# Mutational analysis of a nanobody designed against MOCS2A

The starting design was a 119-residue nanobody directed at MOCS2A from the spider genus Caerostris. All structures and changes in binding described here were predicted, and none was measured. Residues are numbered sequentially along each chain, not by an antibody convention.

Starting nanobody: QVQLAETGGGLVQPGGARTLSCAASESISRFIILGWYRQAPGKPRELVAEILGGGEIDYGDSLKGRFTISRDNAANTVNLQMNNLAPEDTALYYCNAIRFPSGEEVDYWGQGTQVTVSS

Target, possibly a single domain of the protein: MQDDKVCVKLLFFAKARELMEKHEMETLFPPGPYNLRSLLLQIFKVCENLQPIAENIILAINEDYIDKMKKIILKDGDEIAVIPPLSGG

The two are predicted to dock like this:
Amino acid sequence: MQDDKVCVKLLFFAKARELMEKHEMETLFPPGPYNLRSLLLQIFKVCENLQPIAENIILAINEDYIDKMKKIILKDGDEIAVIPPLSGG
Amino acid sequence: QVQLAETGGGLVQPGGARTLSCAASESISRFIILGWYRQAPGKPRELVAEILGGGEIDYGDSLKGRFTISRDNAANTVNLQMNNLAPEDTALYYCNAIRFPSGEEVDYWGQGTQVTVSS
Repeated sequence: MQDDKVCVKLLFFAKARELMEKHEMETLFPPGPYNLRSLLLQIFKVCENLQPIAENIILAINEDYIDKMKKIILKDGDEIAVIPPLSGG
Repeated sequence: QVQLAETGGGLVQPGGARTLSCAASESISRFIILGWYRQAPGKPRELVAEILGGGEIDYGDSLKGRFTISRDNAANTVNLQMNNLAPEDTALYYCNAIRFPSGEEVDYWGQGTQVTVSS
């Protein structure tokens, strides 16, 4: 069943923006529930160009960082930031 | 085609320690999830430990503290240090890695390495 998806905005920073060749992207995701593991998998399903930095990706929803303990239900308009680690530059 | 090869299994005395190693045919930095699972005969495969993108680590229930997963990017291996082993840890231990090479999730599994803890 795919008719209960929500529209989210993916935001790409630094190396992630370079790899995706765009700053942002709107896409449809199932609303969840997610944990860090399942959200990472969902993002890489639509963003395969991120694979070179897969080891180092950090996620935030609406400017709130996601760790392994967080449980997530996505809503229309949620912004998911895809953040590679600090590069110093 | 990614290949995963486990080493380090064998017979261990109760209370003993062992390190398992998983070598990958491609750079491990390209995988979103790297992990170890185990399966005892007649039981479902269960998570031992995994490393998520960004560095977060999950352990299977009651294994944290005894088992430690780490990655070694220089050796291109994912390692599992197991301490204070008991007969209930006897199982076939599998390396697992996940990525999306063509927009579809692909789960890679090794052939497994047997760890047997004598009683």

The nanobody's Ile32, Ile33, Leu52 and Phe100 lay against a largely hydrophobic helical face formed by target Leu36, Arg37, Leu41, Phe44 and Lys45. Binder Glu50 made a salt bridge with target Arg37, while Ser29, Gly54, Arg71 and Asn73 gathered around Glu55 in an adjoining target loop. Each round was compared with the parent, the best design up to that point.

## Round 1. Glu50 to Val and Glu56 to Ile

In CDR2, Glu50 had paired with target Arg37, and Glu56 had rested against target Leu36, Asp67 and Lys68. With both mutated, the design was far less likely to bind, by the model, and could not be placed reliably. Losing the salt bridge is a plausible cause, though the mutations were not separated.

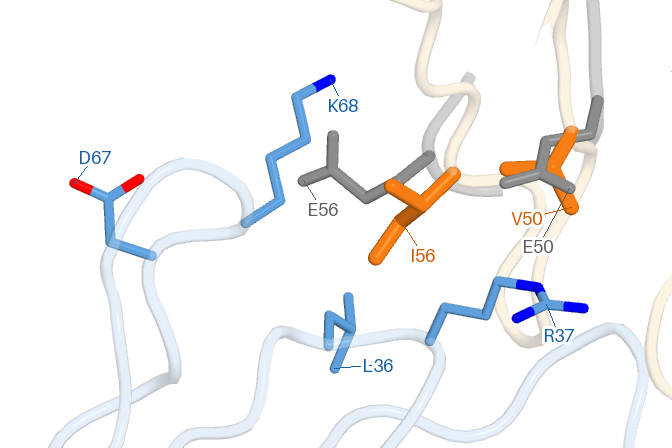
Glu50 to Val and Glu56 to Ile near target Leu36, Arg37, Asp67 and Lys68, with old side chains gray, new ones orange and target residues blue. Here and below, any dashes link polar atoms that lie close in one sampled model; some don't hold up in repeat predictions, and the text doesn't count them.

## Round 2. Ile32 to Val

Ile32 of CDR1, which touched target Phe44, was shortened to valine. The predicted likelihood of binding hardly moved, and the parent was retained. Valine reached target Leu40 and Phe44, so a smaller hydrophobic group apparently sufficed.

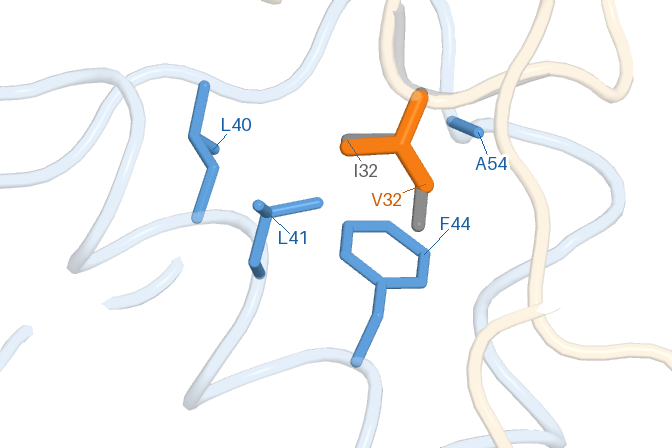
Ile32 to Val beside target Leu40, Leu41, Phe44 and Ala54.

## Round 3. Gly103 to Lys

Gly103 of CDR3 had hydrogen-bonded through its backbone to target Glu48. The model rated the lysine variant less likely to bind. Its position on the target was uncertain, leaving no contacts to explain the loss.

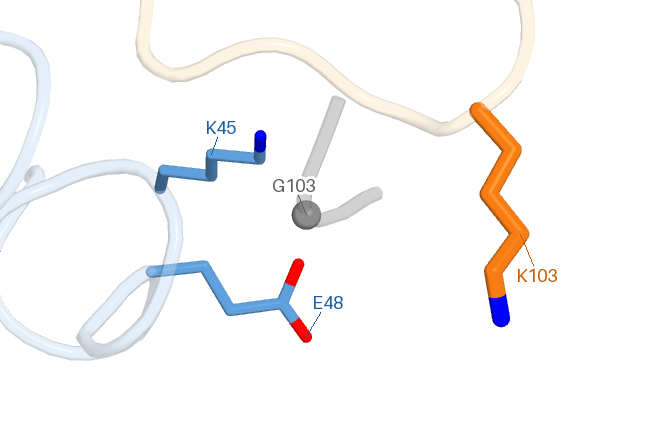
Gly103 to Lys, overlaid on the parent's pose, near target Lys45 and Glu48.

## Round 4. Gly53 to Ala

Gly53 of CDR2 had only grazed target Leu40, Ala54, Glu55 and Ile57. Alanine made the design more likely to bind, by the model, and this variant became the parent.

The new methyl group met target Leu40, as did binder Leu52, and binder Gly54 gained a backbone hydrogen bond with target Ala54. Target Lys68 acquired a salt bridge to binder Asp58 and no longer lay near the like-charged binder Lys64. Alanine probably filled a small gap and steadied the loop.

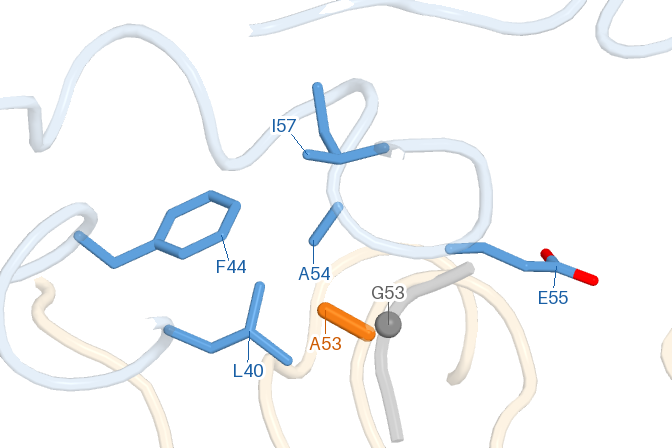
Gly53 to Ala among target Leu40, Phe44, Ala54, Glu55 and Ile57.

## Round 5. Ile33 to Phe

Ile33 of CDR1 had sat against target Arg37 and Leu41. With phenylalanine there, binding was predicted to be far less likely. No dependable complex emerged, perhaps because the ring could not fit a space suited to isoleucine.

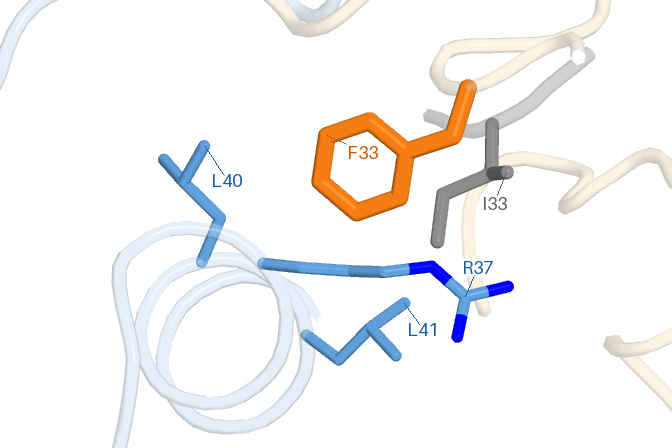
Ile33 to Phe beside target Arg37, Leu40 and Leu41.

## Round 6. Ile33 to Leu

The same isoleucine, against target Arg37 and Leu41, was exchanged for its isomer leucine. This design was far less likely to bind, by the model, and its placement was unresolved. Size alone therefore could not explain the position's preference. Isoleucine branches at the β-carbon, unlike leucine or phenylalanine, and that shape may have mattered.

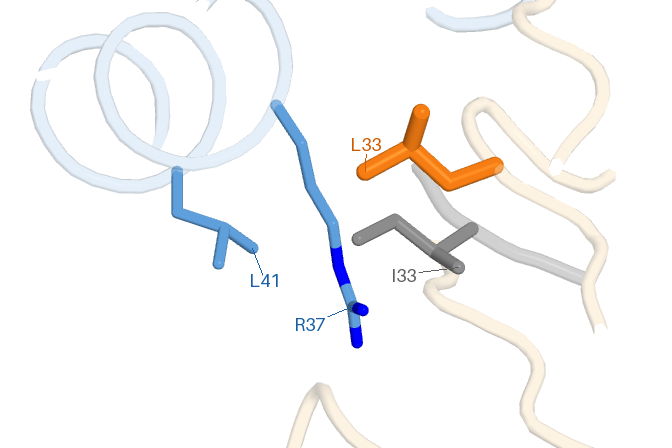
Ile33 to Leu beside target Arg37 and Leu41.

## Round 7. Phe100 to Arg

Phe100 of CDR3 had covered target Leu41, Phe44 and Lys45, with a backbone hydrogen bond to target Gln51. Arginine left the nanobody far less likely to bind in the prediction, with no trustworthy pose. A positive charge was presumably a poor substitute for a ring on a hydrophobic patch bordered by lysine.

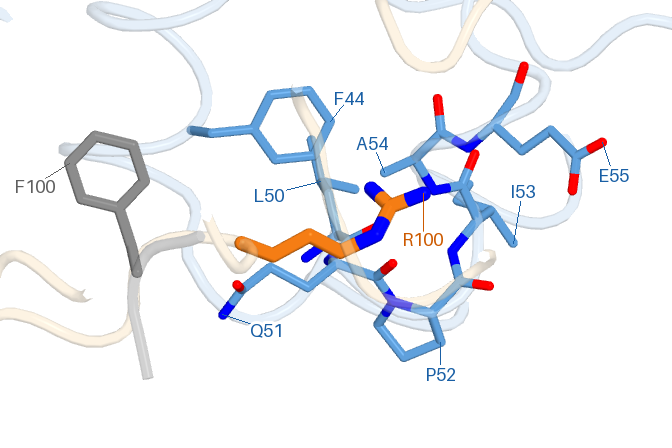
Phe100 to Arg, overlaid on the parent's pose, near target Phe44 and Leu50 through Glu55.

## Round 8. Arg30 to Ser and Ile32 to Val

In the parent's CDR1, Arg30 touched target Pro52, and Ile32 touched target Leu41 and Phe44. By the model, the double mutant was more likely to bind, and both mutations were carried forward.

Ser30 only brushed target Gln51, Pro52 and Ala54, Val32 kept the Phe44 contact, and binder Glu56 settled against target Lys68. Valine alone had been neutral in an earlier parent, which hints at a benefit from less bulk at position 30, but serine was never tested alone.

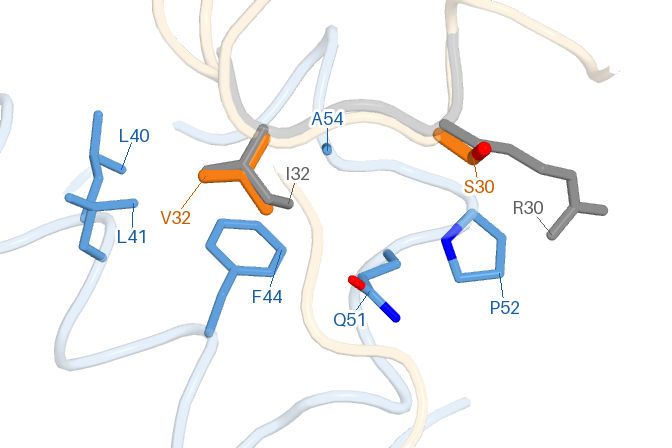
Arg30 to Ser and Ile32 to Val near target Leu40, Leu41, Phe44, Gln51, Pro52 and Ala54.

## Round 9. Asp58 to Asn

Asp58 of CDR2 had formed a salt bridge with target Lys68. The asparagine variant was about as likely to bind, by the model, and was not adopted. It scarcely reached the lysine, suggesting that this salt bridge contributed little.

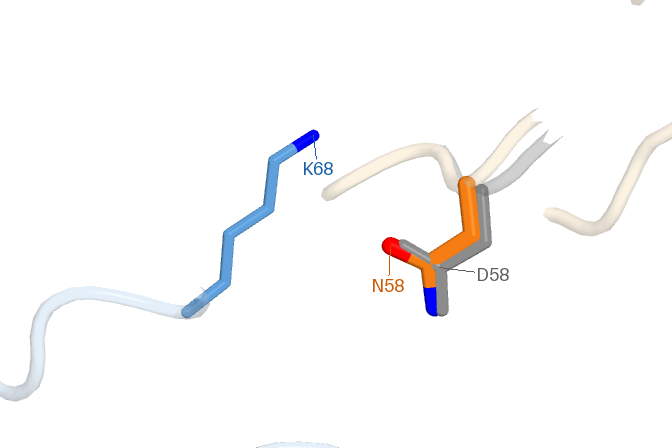
Asp58 to Asn beside target Lys68.

## Round 10. Ser30 to Ile and Phe31 to Ile

In CDR1, Ser30 had lightly touched target Gln51, Pro52 and Ala54, and Phe31 had skimmed that same alanine. Mutating both made binding less likely in the model.

Ile30 pressed against target Gln51 and Pro52, Ile31 remained marginal, and binder Gly54 gained a backbone hydrogen bond with target Ile57. However, binder Ala53 lost target Ala54, and binder Ser102 lost its backbone bond to target Glu48. Either mutation might have shifted the neighbouring loops.

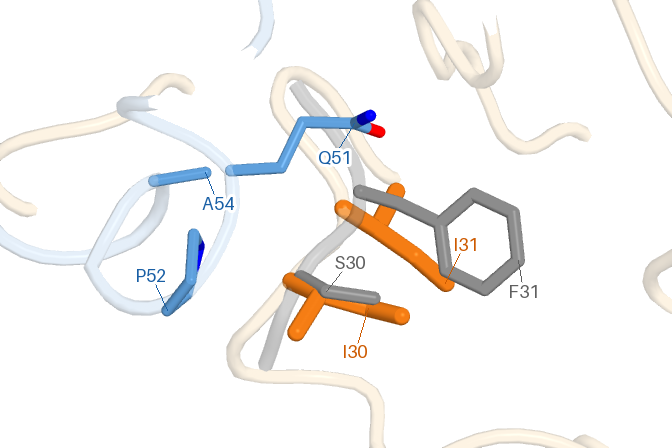
Ser30 to Ile and Phe31 to Ile near target Gln51, Pro52 and Ala54.

## Round 11. Gly54 to Val

Gly54 of CDR2 had made backbone-to-backbone hydrogen bonds with target Ala54 and Glu55. The model judged the valine variant far less likely to bind. Valine contacted target Leu36, Leu40 and Ile57, but the backbone bonds disappeared and binder Ala53 parted from target Phe44. A side chain here probably obstructed the close approach of the main chains.

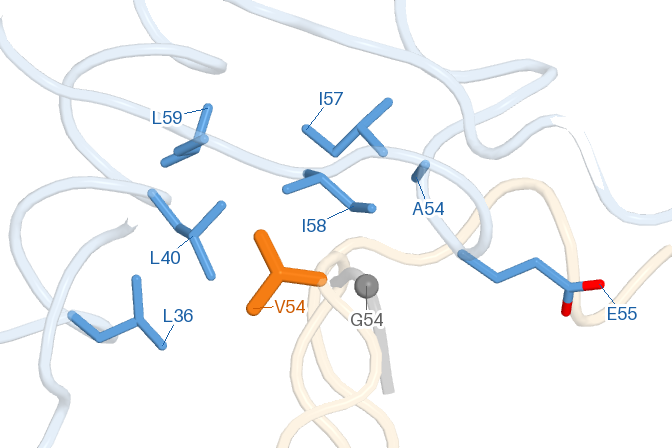
Gly54 to Val among target Leu36, Leu40, Ala54, Glu55, Ile57, Ile58 and Leu59.

## Round 12. Ile57 to Leu

The binder's Ile57, in CDR2, had a backbone hydrogen bond to target Lys68. With leucine the design was roughly as likely to bind, by the model, so the parent stood. The bond persisted, as expected of a main-chain contact.

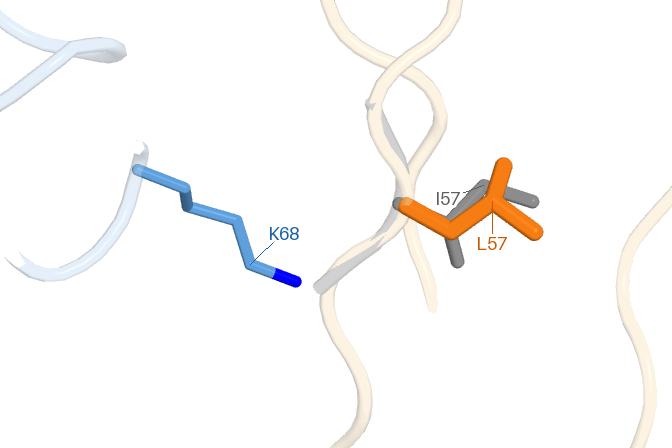
Binder Ile57 to Leu beside target Lys68.

## Round 13. Arg99 to Ser and Pro101 to Arg

These CDR3 residues had made only glancing contacts, Arg99 with target Gln51 and Pro101 with target Glu48 and Gln51. The mutated design was predicted to be more likely to bind and became the parent.

Ser99 remained at the fringe of Gln51 and Arg101 at the fringe of Glu48, so the contacts did not explain the gain. A positive charge near the glutamate or a change in loop flexibility may have helped, but neither mutation was isolated.

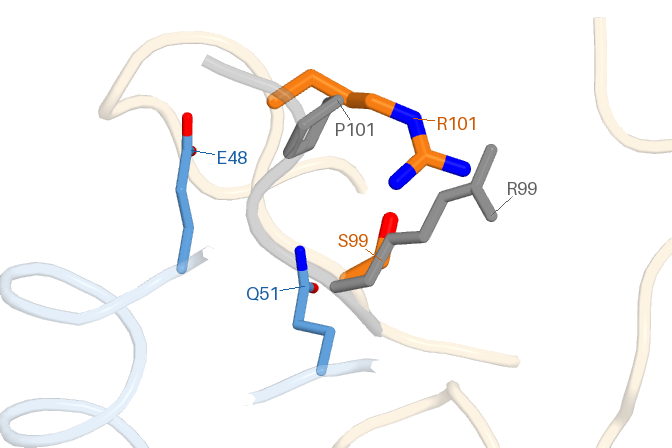
Arg99 to Ser and Pro101 to Arg near target Glu48 and Gln51.

## Round 14. Gly54 to Lys and Arg101 to Asn

Gly54 had bonded to the backbone of target Ala54 and Glu55, while Arg101 had just reached target Glu48. Together the mutations made the nanobody less likely to bind, by the model.

Lys54 kept the Glu55 bond and touched target Ile58, but lost the Ala54 bond. Binder Leu52 left target Leu40, and binder Ala53 left target Phe44 and Ala54. This disturbance of CDR2 recalled round 11, although Asn101, still marginal to target Glu48, may have contributed.

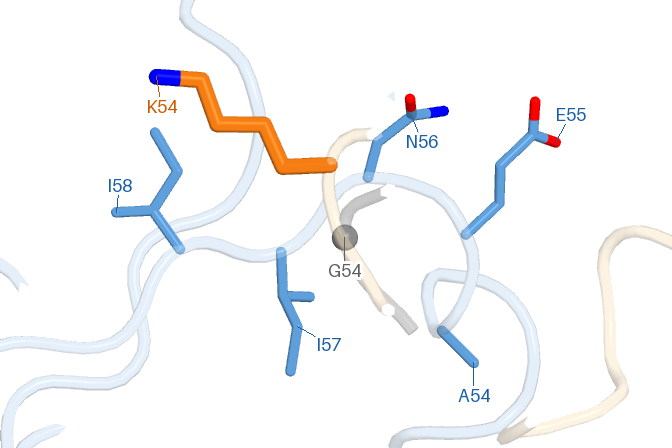
Gly54 to Lys beside target Ala54, Glu55, Asn56, Ile57 and Ile58.

## Round 15. Ile33 to Leu and Phe100 to Lys

Ile33 had contacted target Arg37 and Leu41, and Phe100 had spanned target Leu41, Phe44 and Lys45 while bonding to Gln51. The double mutant was far less likely to bind, by the model, and found no convincing position. Leu33 alone had already been very damaging, so the lysine's share could not be determined.

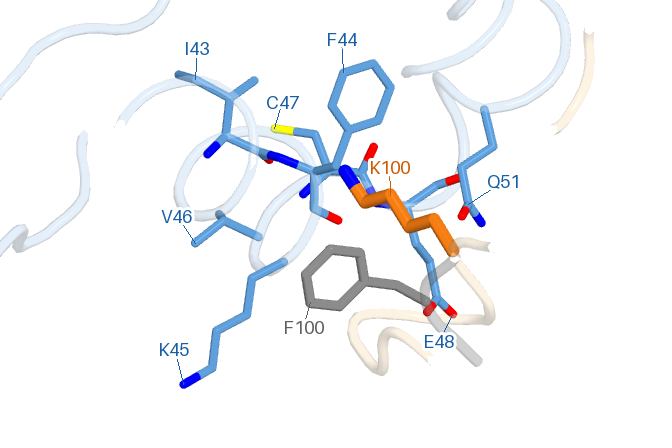
Phe100 to Lys, overlaid on the parent's pose, near target Ile43 through Glu48 and Gln51.

## Round 16. Val32 to Asp

Val32 had rested on target Phe44. With aspartate, the prediction made binding far less likely and gave no reliable arrangement. Since both isoleucine and valine were accepted here, the likely problem was burying a charge against a hydrophobic surface.

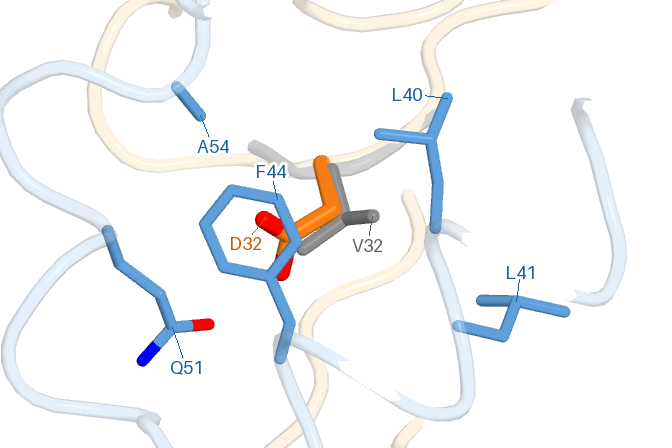
Val32 to Asp, overlaid on the parent's pose, near target Leu40, Leu41, Phe44, Gln51 and Ala54.

## Round 17. Gly103 to Arg

Gly103 still formed its backbone hydrogen bond to target Glu48. Arginine left the design about as likely to bind, by the model, and was not kept. The bond survived, so glycine was evidently not essential in this parent. Lysine's poorer result in round 3 remained unexplained and may reflect the side chain or the different parent.

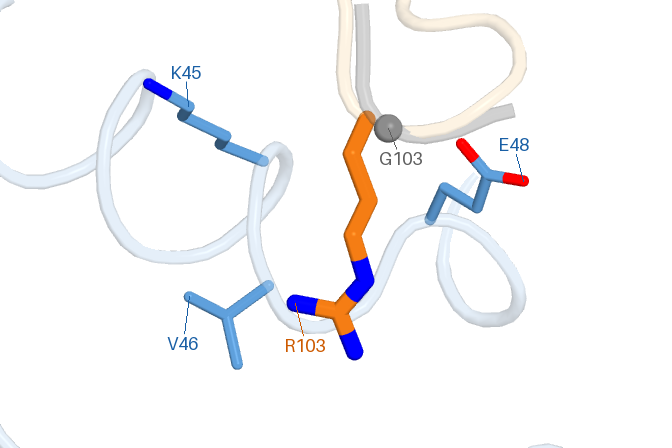
Gly103 to Arg near target Lys45, Val46 and Glu48.

## The final design and the preferences of the target

The best design came from round 13 and carried Arg30 to Ser, Ile32 to Val, Gly53 to Ala, Arg99 to Ser and Pro101 to Arg. By the model, it was far more likely to bind than the starting nanobody, and its interface was predicted with confidence.

Final nanobody: QVQLAETGGGLVQPGGARTLSCAASESISSFVILGWYRQAPGKPRELVAEILAGGEIDYGDSLKGRFTISRDNAANTVNLQMNNLAPEDTALYYCNAISFRSGEEVDYWGQGTQVTVSS

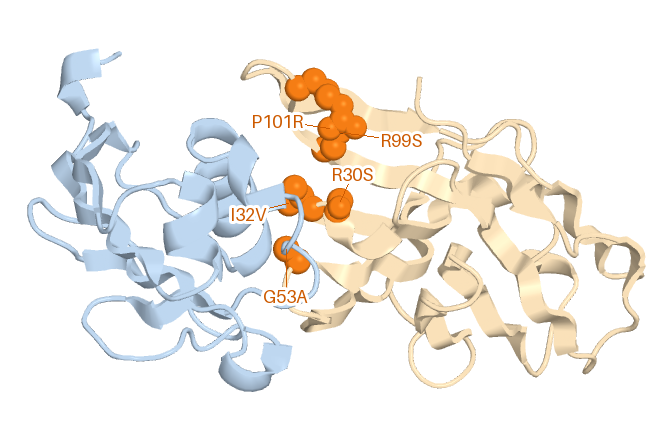
The final complex, with the target pale blue, the binder pale orange and side chains that differ from the start shown as orange spheres.

The predictions favored closely fitted hydrophobic groups over target Leu36, Leu40, Leu41 and Phe44. On the binder, this meant valine or isoleucine at 32, isoleucine specifically at 33, alanine at 53 and phenylalanine at 100, alongside the unvaried Leu52. They also favored glycine at 54, whose backbone paired with target Ala54 and Glu55.

Around this core, binder Glu50 and Glu56 formed salt bridges with target Arg37 and Lys68, and were replaced together only at a large predicted cost. Binder Ser29, Arg71 and Asn73 held target Glu55, though none was varied. Ser30, Ser99 and Arg101 were favored only as parts of paired mutations, while binder positions 57 and 58 tolerated conservative changes. The predictions argued against a negative charge at 32, a positive charge at 100, a differently shaped side chain at 33, and added bulk at 54 that traded backbone hydrogen bonds for side-chain contact.